The target is an IrrE N-terminal-like domain-containing protein from Actinomycetes: MPDPWSVLGEMRDVVLLRQPIVEPGRYYHSRRAIVLRSGRSLEEERCSLWHELVHAERGDTVCTGWVASATERWVEREAARRAMPLAVMERRLAVASDWDDFVWHMKVPDRWVRFRLTLTHAAERARLERACRWTG

The starting binder is a nanobody, numbered sequentially along its chain: EVKLVESGGGLVQPGGSLRLSCAASGFTVSDYFMGWYRQTPGKQRDLVADIILSRLKAYGDSVKGRFTISRDNTKNTVYLQMNSLKPEDTAVYYCARLGVSFFGTDDYWGQGTQVTVSS

Predicted complex (target, then binder):
């Protein structure tokens, strides 16, 4: 399972803060600061951190605070792909007994797993189909 | 134009079976998470089943083992096979194309088909 805190740790100029903000996260380029909403589960934080890391890597100077836009949708897609690589999904599907078991092993919220699956193209879907062993 | 047309609902006795169909046009069903939801009067819509791949399916707890979601990509149609029906399965069943994101959803819904389970 990819670890966004390790990725953050390699970015020596980026600081992480946790504050009671309204959005799931924010990125401030002028300060190289990521702010995550406090009081959430590790699974929710993992996804928010991936999202803000993508902004930080892009050097985005305008933080929309998770407001729907072309940029935010692109970032959301990229973050999901980083959080849930196809090879990891294949391995988890190969051993999972059903949907709930699969989601539990992915360590992200159910909604993110569903979203990631919508991003797959035909060849990727064929790989996932071959990996999935449960019947339903 | 995105369009979803449900069919196959009706009146059935407890223990019976029904097969719902959702004919889709304006998009390819295999590109989206497709689902069946149900709603009783005065309540919110509940997830029954959804599918993005032939094997990657999720079910609501109350229907596991009794209902099966499937799709036929050549007919661009999604199905819900409902077995061992119970009175509590009585509801309007909706087919949906689900848009999933952190910012909200852009779901599309059919008009619904009534399923009534009673003796």

The site includes target helix residues E72, R73, E76, W99 and several between R111 and E129, plus loops at W66 to A68 and C132 to G136. None of these binders has been made or assayed, so all structures and outcomes are predictions. Each mutant is built from and compared with the working design, the best so far. Initially that is the starting nanobody, which has no reliable modelled pose.

Problem: What does I52→R + R55→G + F103→R do?

Solution: It is computed to be unfavorable. Two hydrophobic side chains become charged and CDR2 loses an arginine, but neither version is placed reliably enough for contacts to explain the result.

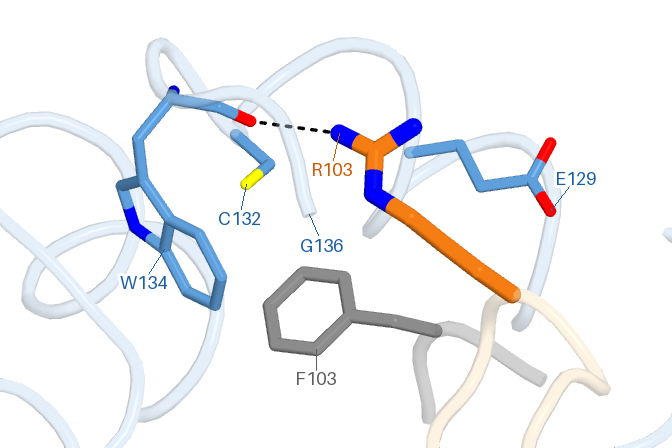
F103→R near target E129, C132 and W134, with the old binder overlaid on the new pose (old side chain gray, new orange, target residues blue). The close-ups each come from a single predicted structure, whose polar contacts are dashed; the text follows the consensus of the predictions, so the two can differ.

Problem: How does A58→S + V100→L + F103→G fare?

Solution: Predicted binding is about the same, so the starting sequence stays. With the CDR3 ring removed, there is still no dependable pose to interpret.

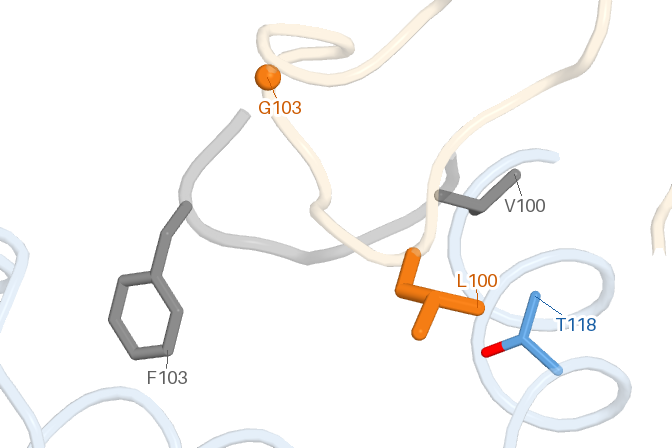
F103→G and V100→L with target T118, the old binder overlaid on the new pose.

Problem: What follows from I52→F + F103→P?

Solution: The pair is predicted to strengthen binding greatly and becomes the working design. A credible pose emerges, with F52 in CDR2 against target L117 and T118, and P103 in CDR3 against target A68. An aromatic ring plausibly covers the leucine and the threonine methyl better than isoleucine does, although neither replacement is tested alone.

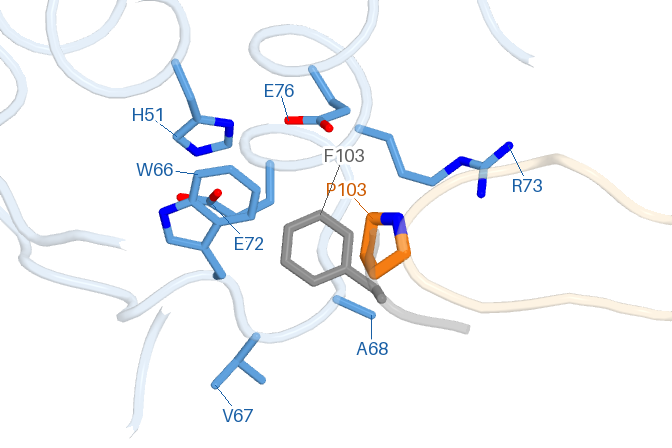
F103→P with target W66, V67, A68 and E72.

Problem: What is the effect of R55→G + S101→T?

Solution: It is computed to be strongly unfavorable, and the pose becomes uncertain. Binder R55 had hydrogen-bonded to target E129 through its own backbone and to the backbone of target C132, on which it also rested. Binder S101 only grazed target F115. Glycine removes a side chain and loosens the loop, making it the likelier cause.

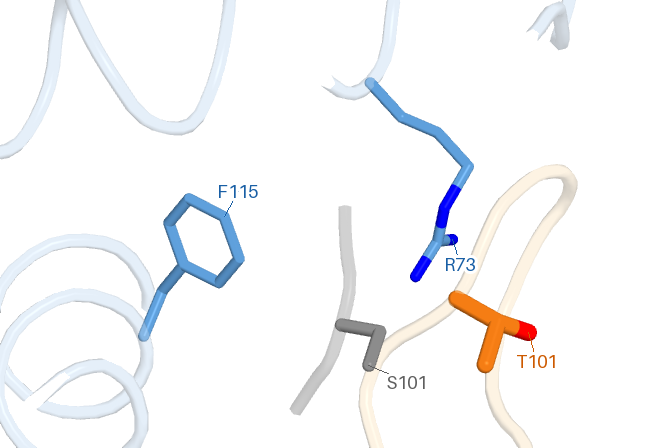
S101→T near target R73 and F115, the mutant overlaid on the earlier pose.

Problem: How does L56→Q + K57→Q compare?

Solution: This mutant is predicted to weaken binding. Binder Q57 keeps lysine's contacts with target G136, but position 56 moves from target L117 and C132 to W99 and W134. Binder F33 also loses target W99, and P103 loses target A68. A polar amide may be a poor substitute for leucine on this nonpolar patch.

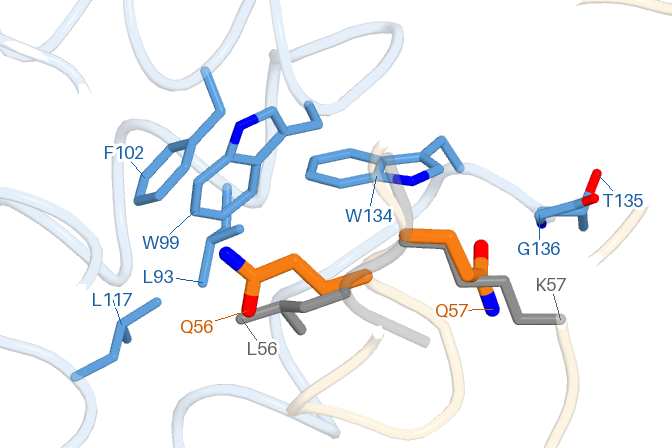
L56→Q and K57→Q with target W99, L117, W134 and G136.

Problem: What happens with K57→A + V100→I?

Solution: The computed effect is neutral, and neither replacement is kept. Binder I100 adds target F115 to valine's contacts with R114 and T118, while binder positions 57 and 59 lose their hydrogen bonds to the target G136 backbone. Gain and loss may cancel.

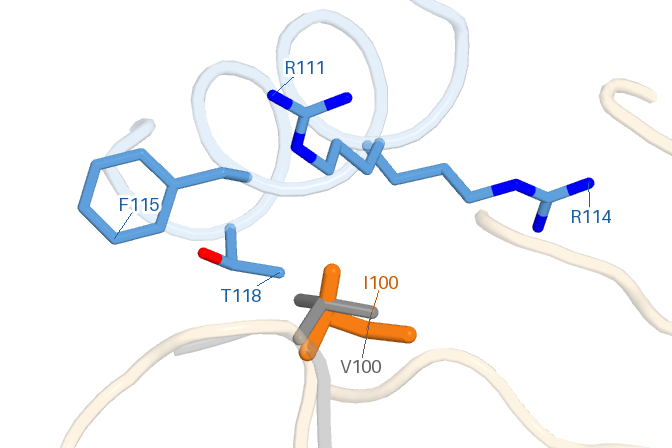
V100→I with target R114, F115 and T118.

Problem: What comes of S101→T + P103→L?

Solution: Predicted binding hardly moves, and the working design stands. Binder T101 gains a backbone hydrogen bond to target R111. Binder L103 only skims target W66, V67, A68 and E76, whereas proline sat against A68, so the extra bulk seems to find no snug fit.

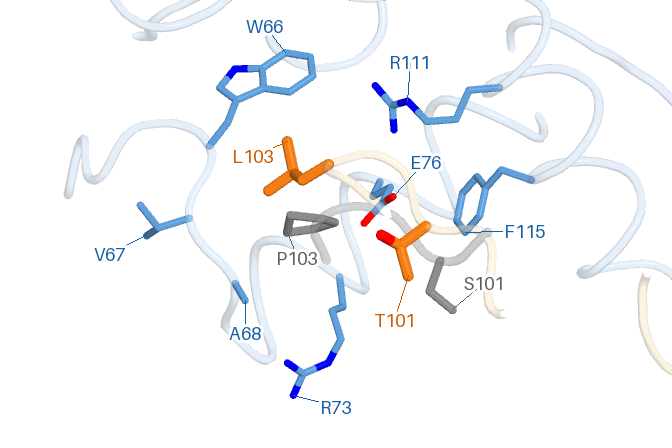
P103→L and S101→T with target W66, A68, E76 and R111.

Problem: What does R55→F + F102→Y do?

Solution: It is predicted to weaken binding sharply, leaving no trustworthy pose. Binder R55 had bonded to the target C132 backbone, which a phenyl side chain cannot do. Binder F102 had lain against target W66 and E76, where an added hydroxyl might not fit. Either replacement could be responsible.

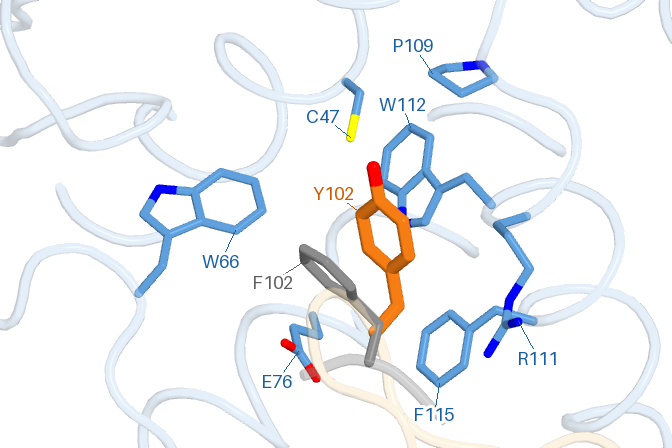
Binder F102→Y with target W66, E76, W112 and F115.

Problem: How does F52→I + S54→E + V100→T turn out?

Solution: It is computed to be unfavorable. Position 52 leaves target L117 and T118 for W99, and T100 keeps target T118 but loses R114. Binder E54 retains the backbone hydrogen bond to target E129 but not serine's additional one, and the two acids may repel. The salt bridge from binder D31 to target R125 also disappears.

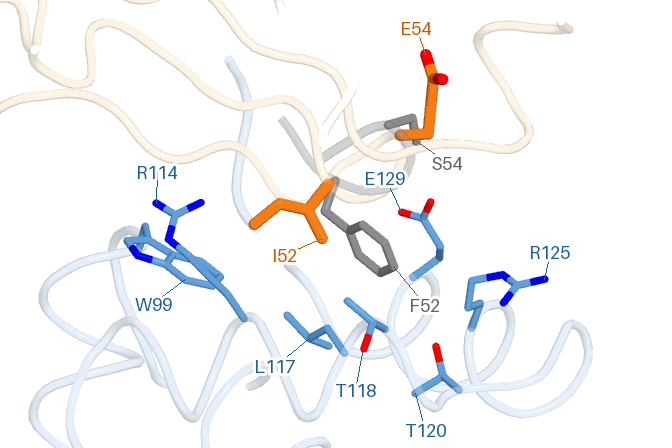
F52→I and S54→E with target W99, L117, T118 and E129.

Problem: What about F52→K + V100→L + S101→T?

Solution: The combination is computed to be highly unfavorable, and the binder can no longer be placed with confidence. Leucine at 100 and threonine at 101 have each appeared in neutral mutants. Suspicion therefore falls on lysine, which puts a charge where F52 covered target L117 and T118.

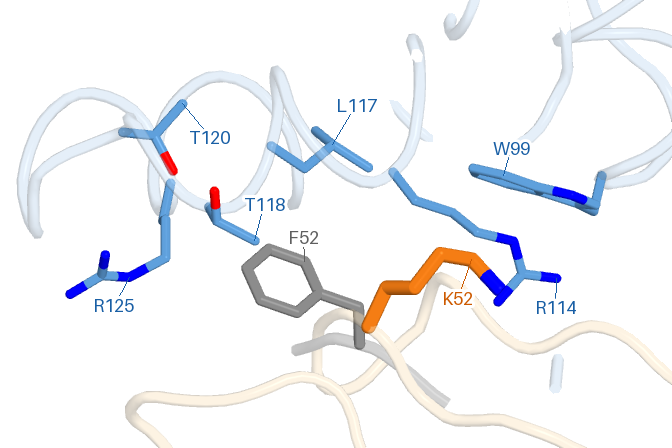
F52→K with target R114, L117, T118 and R125.

Problem: What results from R55→K + V100→I + P103→F?

Solution: This mutant is predicted to strengthen binding, and all three replacements carry forward. Where proline met only target A68, the restored F103 spreads across W66, V67, A68, E72, R73 and E76. Binder I100 adds target F115, and K55 keeps target C132 while engaging E129 more fully. Broader CDR3 packing is a plausible contributor. The return of F103 also suggests that proline was not essential to the earlier gain.

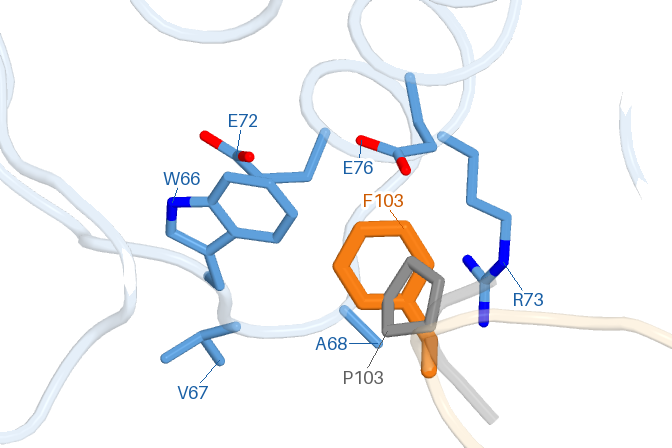
P103→F with target W66, V67, A68, E72, R73 and E76.

Problem: How does S30→Y + D50→S + K55→R fare?

Solution: It is computed to be favorable and becomes the working design. In CDR1, S30 barely reached target R125, whereas the longer Y30 hydrogen-bonds to target E129. Position 50 trades a salt bridge with target R114 for a hydrogen bond, and R55 holds target C132 but gives up E129. The tyrosine bond may outweigh these losses, though its share is not isolated.

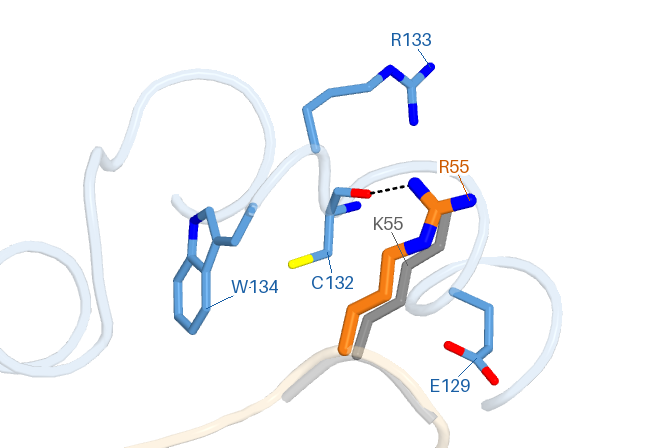
K55→R with target E129, C132, R133 and W134.

Problem: What is the effect of Y30→L + I100→D + S101→Y?

Solution: Predicted binding is essentially unchanged, so the mutant is not adopted. Position 30 loses its bond to target E129, position 100 loses target R114, and F103 leaves target W66 to A68. In possible compensation, Y101 leans on target R111, F103 reaches target F115, and R55 regains a backbone bond to target E129.

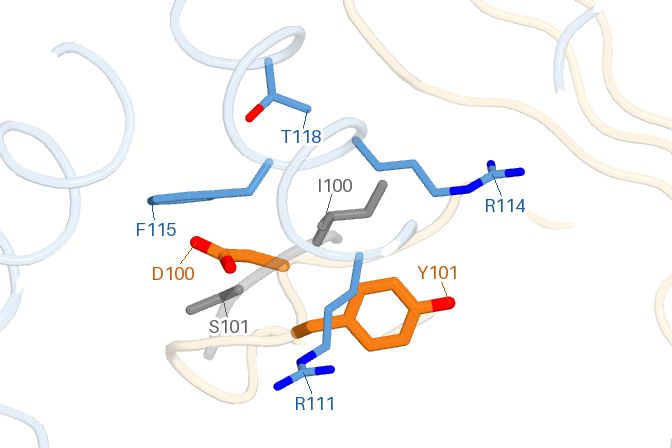
Binder I100→D and S101→Y with target R111, R114 and F115.

Problem: What happens with F33→P + F103→Y?

Solution: The pair is predicted to weaken binding. Binder Y103 keeps most of the ring's contacts and adds hydrogen bonds to target H51 and E72. However, F33 had spanned target W99, R114, L117 and T118, and proline retains only T118. Binder K57 also lets go of target G136. The new bonds apparently cannot repay these losses.

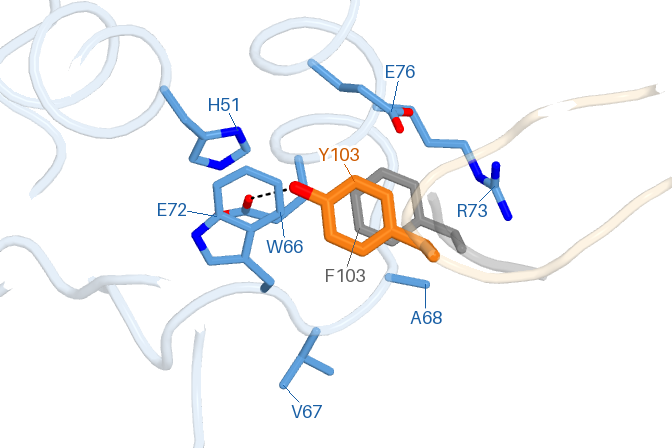
F103→Y with target H51, W66, A68 and E72.

Problem: How does F52→Y + L53→F + R55→F compare?

Solution: It is computed to be unfavorable. Binder Y52 keeps target L117 and adds T118, while F53 keeps target R125 but loses E129. Binder F55 lies against target L128, E129 and C132 without arginine's hydrogen bond. Binder Y30 and S54 each lose a bond to target E129, and D31 loses its salt bridge, suggesting that the added rings disturb a polar network.

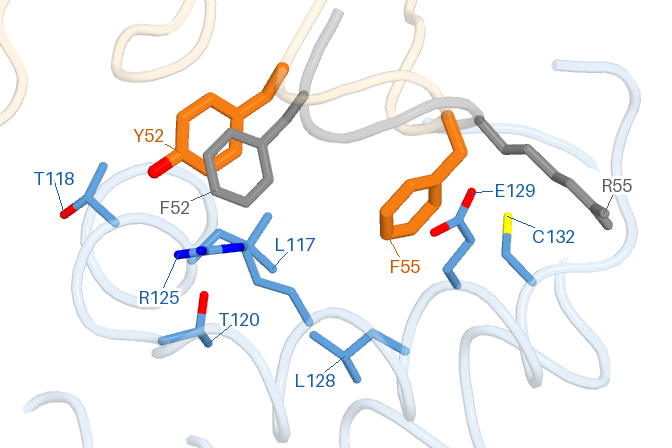
R55→F and F52→Y with target L117, T118, L128, E129 and C132.

Problem: What follows from S50→Y + F52→D + F102→A?

Solution: This mutant is predicted to weaken binding greatly. Binder Y50 touches target R114 without serine's hydrogen bond. Binder D52 leaves target L117 for a salt bridge with R125, which binder D31 loses. Binder A102 gains backbone bonds to target E76 and R111 but offers target W112 and F115 only a methyl group. New polar contacts seem a poor exchange for two aromatic rings.

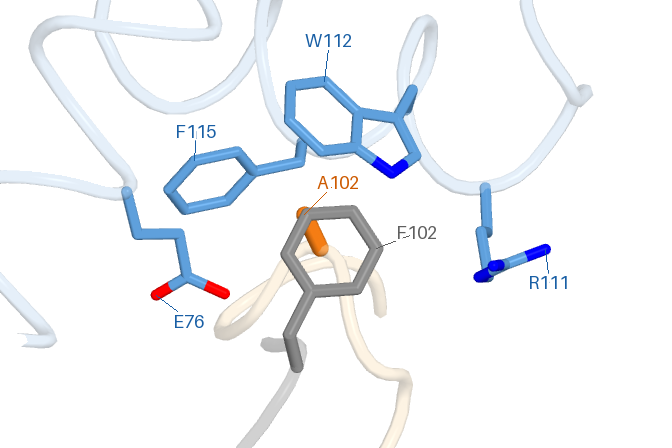
Binder F102→A with target E76, R111, W112 and F115.

Problem: What does F52→L + L53→Q + L56→D do?

Solution: It is computed to be very unfavorable, with no reliable pose. The old side chains covered target L117, R125, E129 and C132. Shrinking one and making two polar probably strips CDR2 of much of its hydrophobic face, and burying aspartate would be costly.

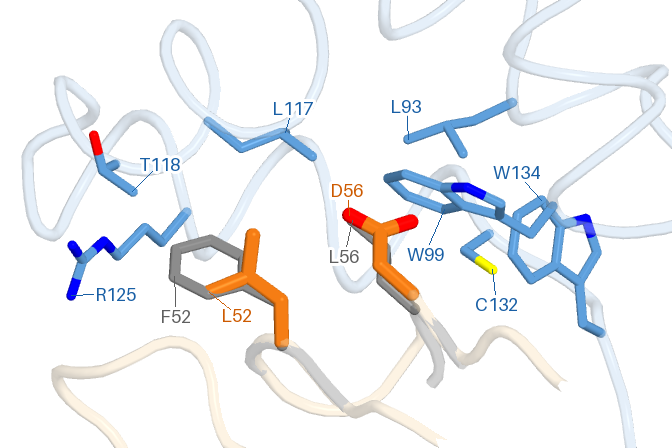
L56→D and F52→L near target W99, L117 and C132, the mutant overlaid on the earlier pose.

Problem: What comes of F52→K + R55→G?

Solution: The pair is predicted to weaken binding severely, and the pose is again uncertain. It removes both the ring on target L117 and the side chain on target C132. Each replacement has appeared in another strongly unfavorable mutant, so both may contribute.

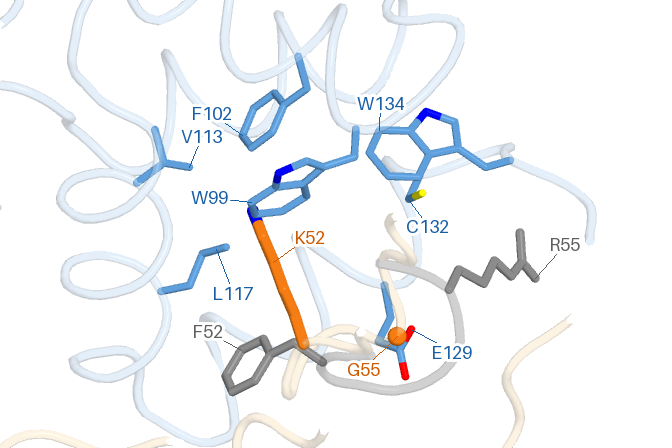
F52→K and R55→G near target L117, E129 and C132, the mutant overlaid on the earlier pose.

The best design overall carries S30→Y + D50→S + I52→F + V100→I: EVKLVESGGGLVQPGGSLRLSCAASGFTVYDYFMGWYRQTPGKQRDLVASIFLSRLKAYGDSVKGRFTISRDNTKNTVYLQMNSLKPEDTAVYYCARLGISFFGTDDYWGQGTQVTVSS

It is predicted to bind far better than the start, with moderate confidence in the modelled interface.

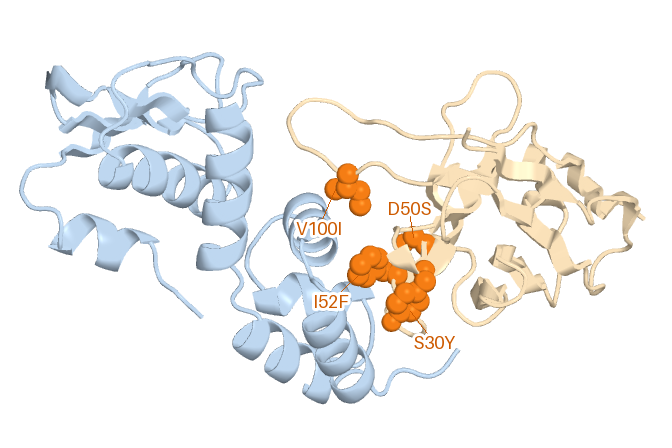
The final complex, with the target pale blue, the binder pale orange and side chains that differ from the start as orange spheres.

The predictions favor a binder with hydrophobic side chains in all three CDRs. Binder F33, F52 and L56 gather around target L117, I100 and F102 meet target F115, and F103 covers the target's W66 loop and neighboring helix. Phenylalanine at 52 is the most consistent theme, since every mutant that replaces it fares worse, though always alongside other replacements. Binder positions 100, 101 and 103 appear more tolerant.

Around this core, the predictions favor polar partners: Y30 and a small S54 for target E129, D31 for target R125, S50 for target R114, arginine or lysine at 55 for the target C132 backbone, and K57 and Y59 for that of target G136. They argue against charge at binder position 52, glycine or phenylalanine at 55, polar residues at 56, and giving up the rings at 33 or 102, even when new hydrogen bonds appear in return.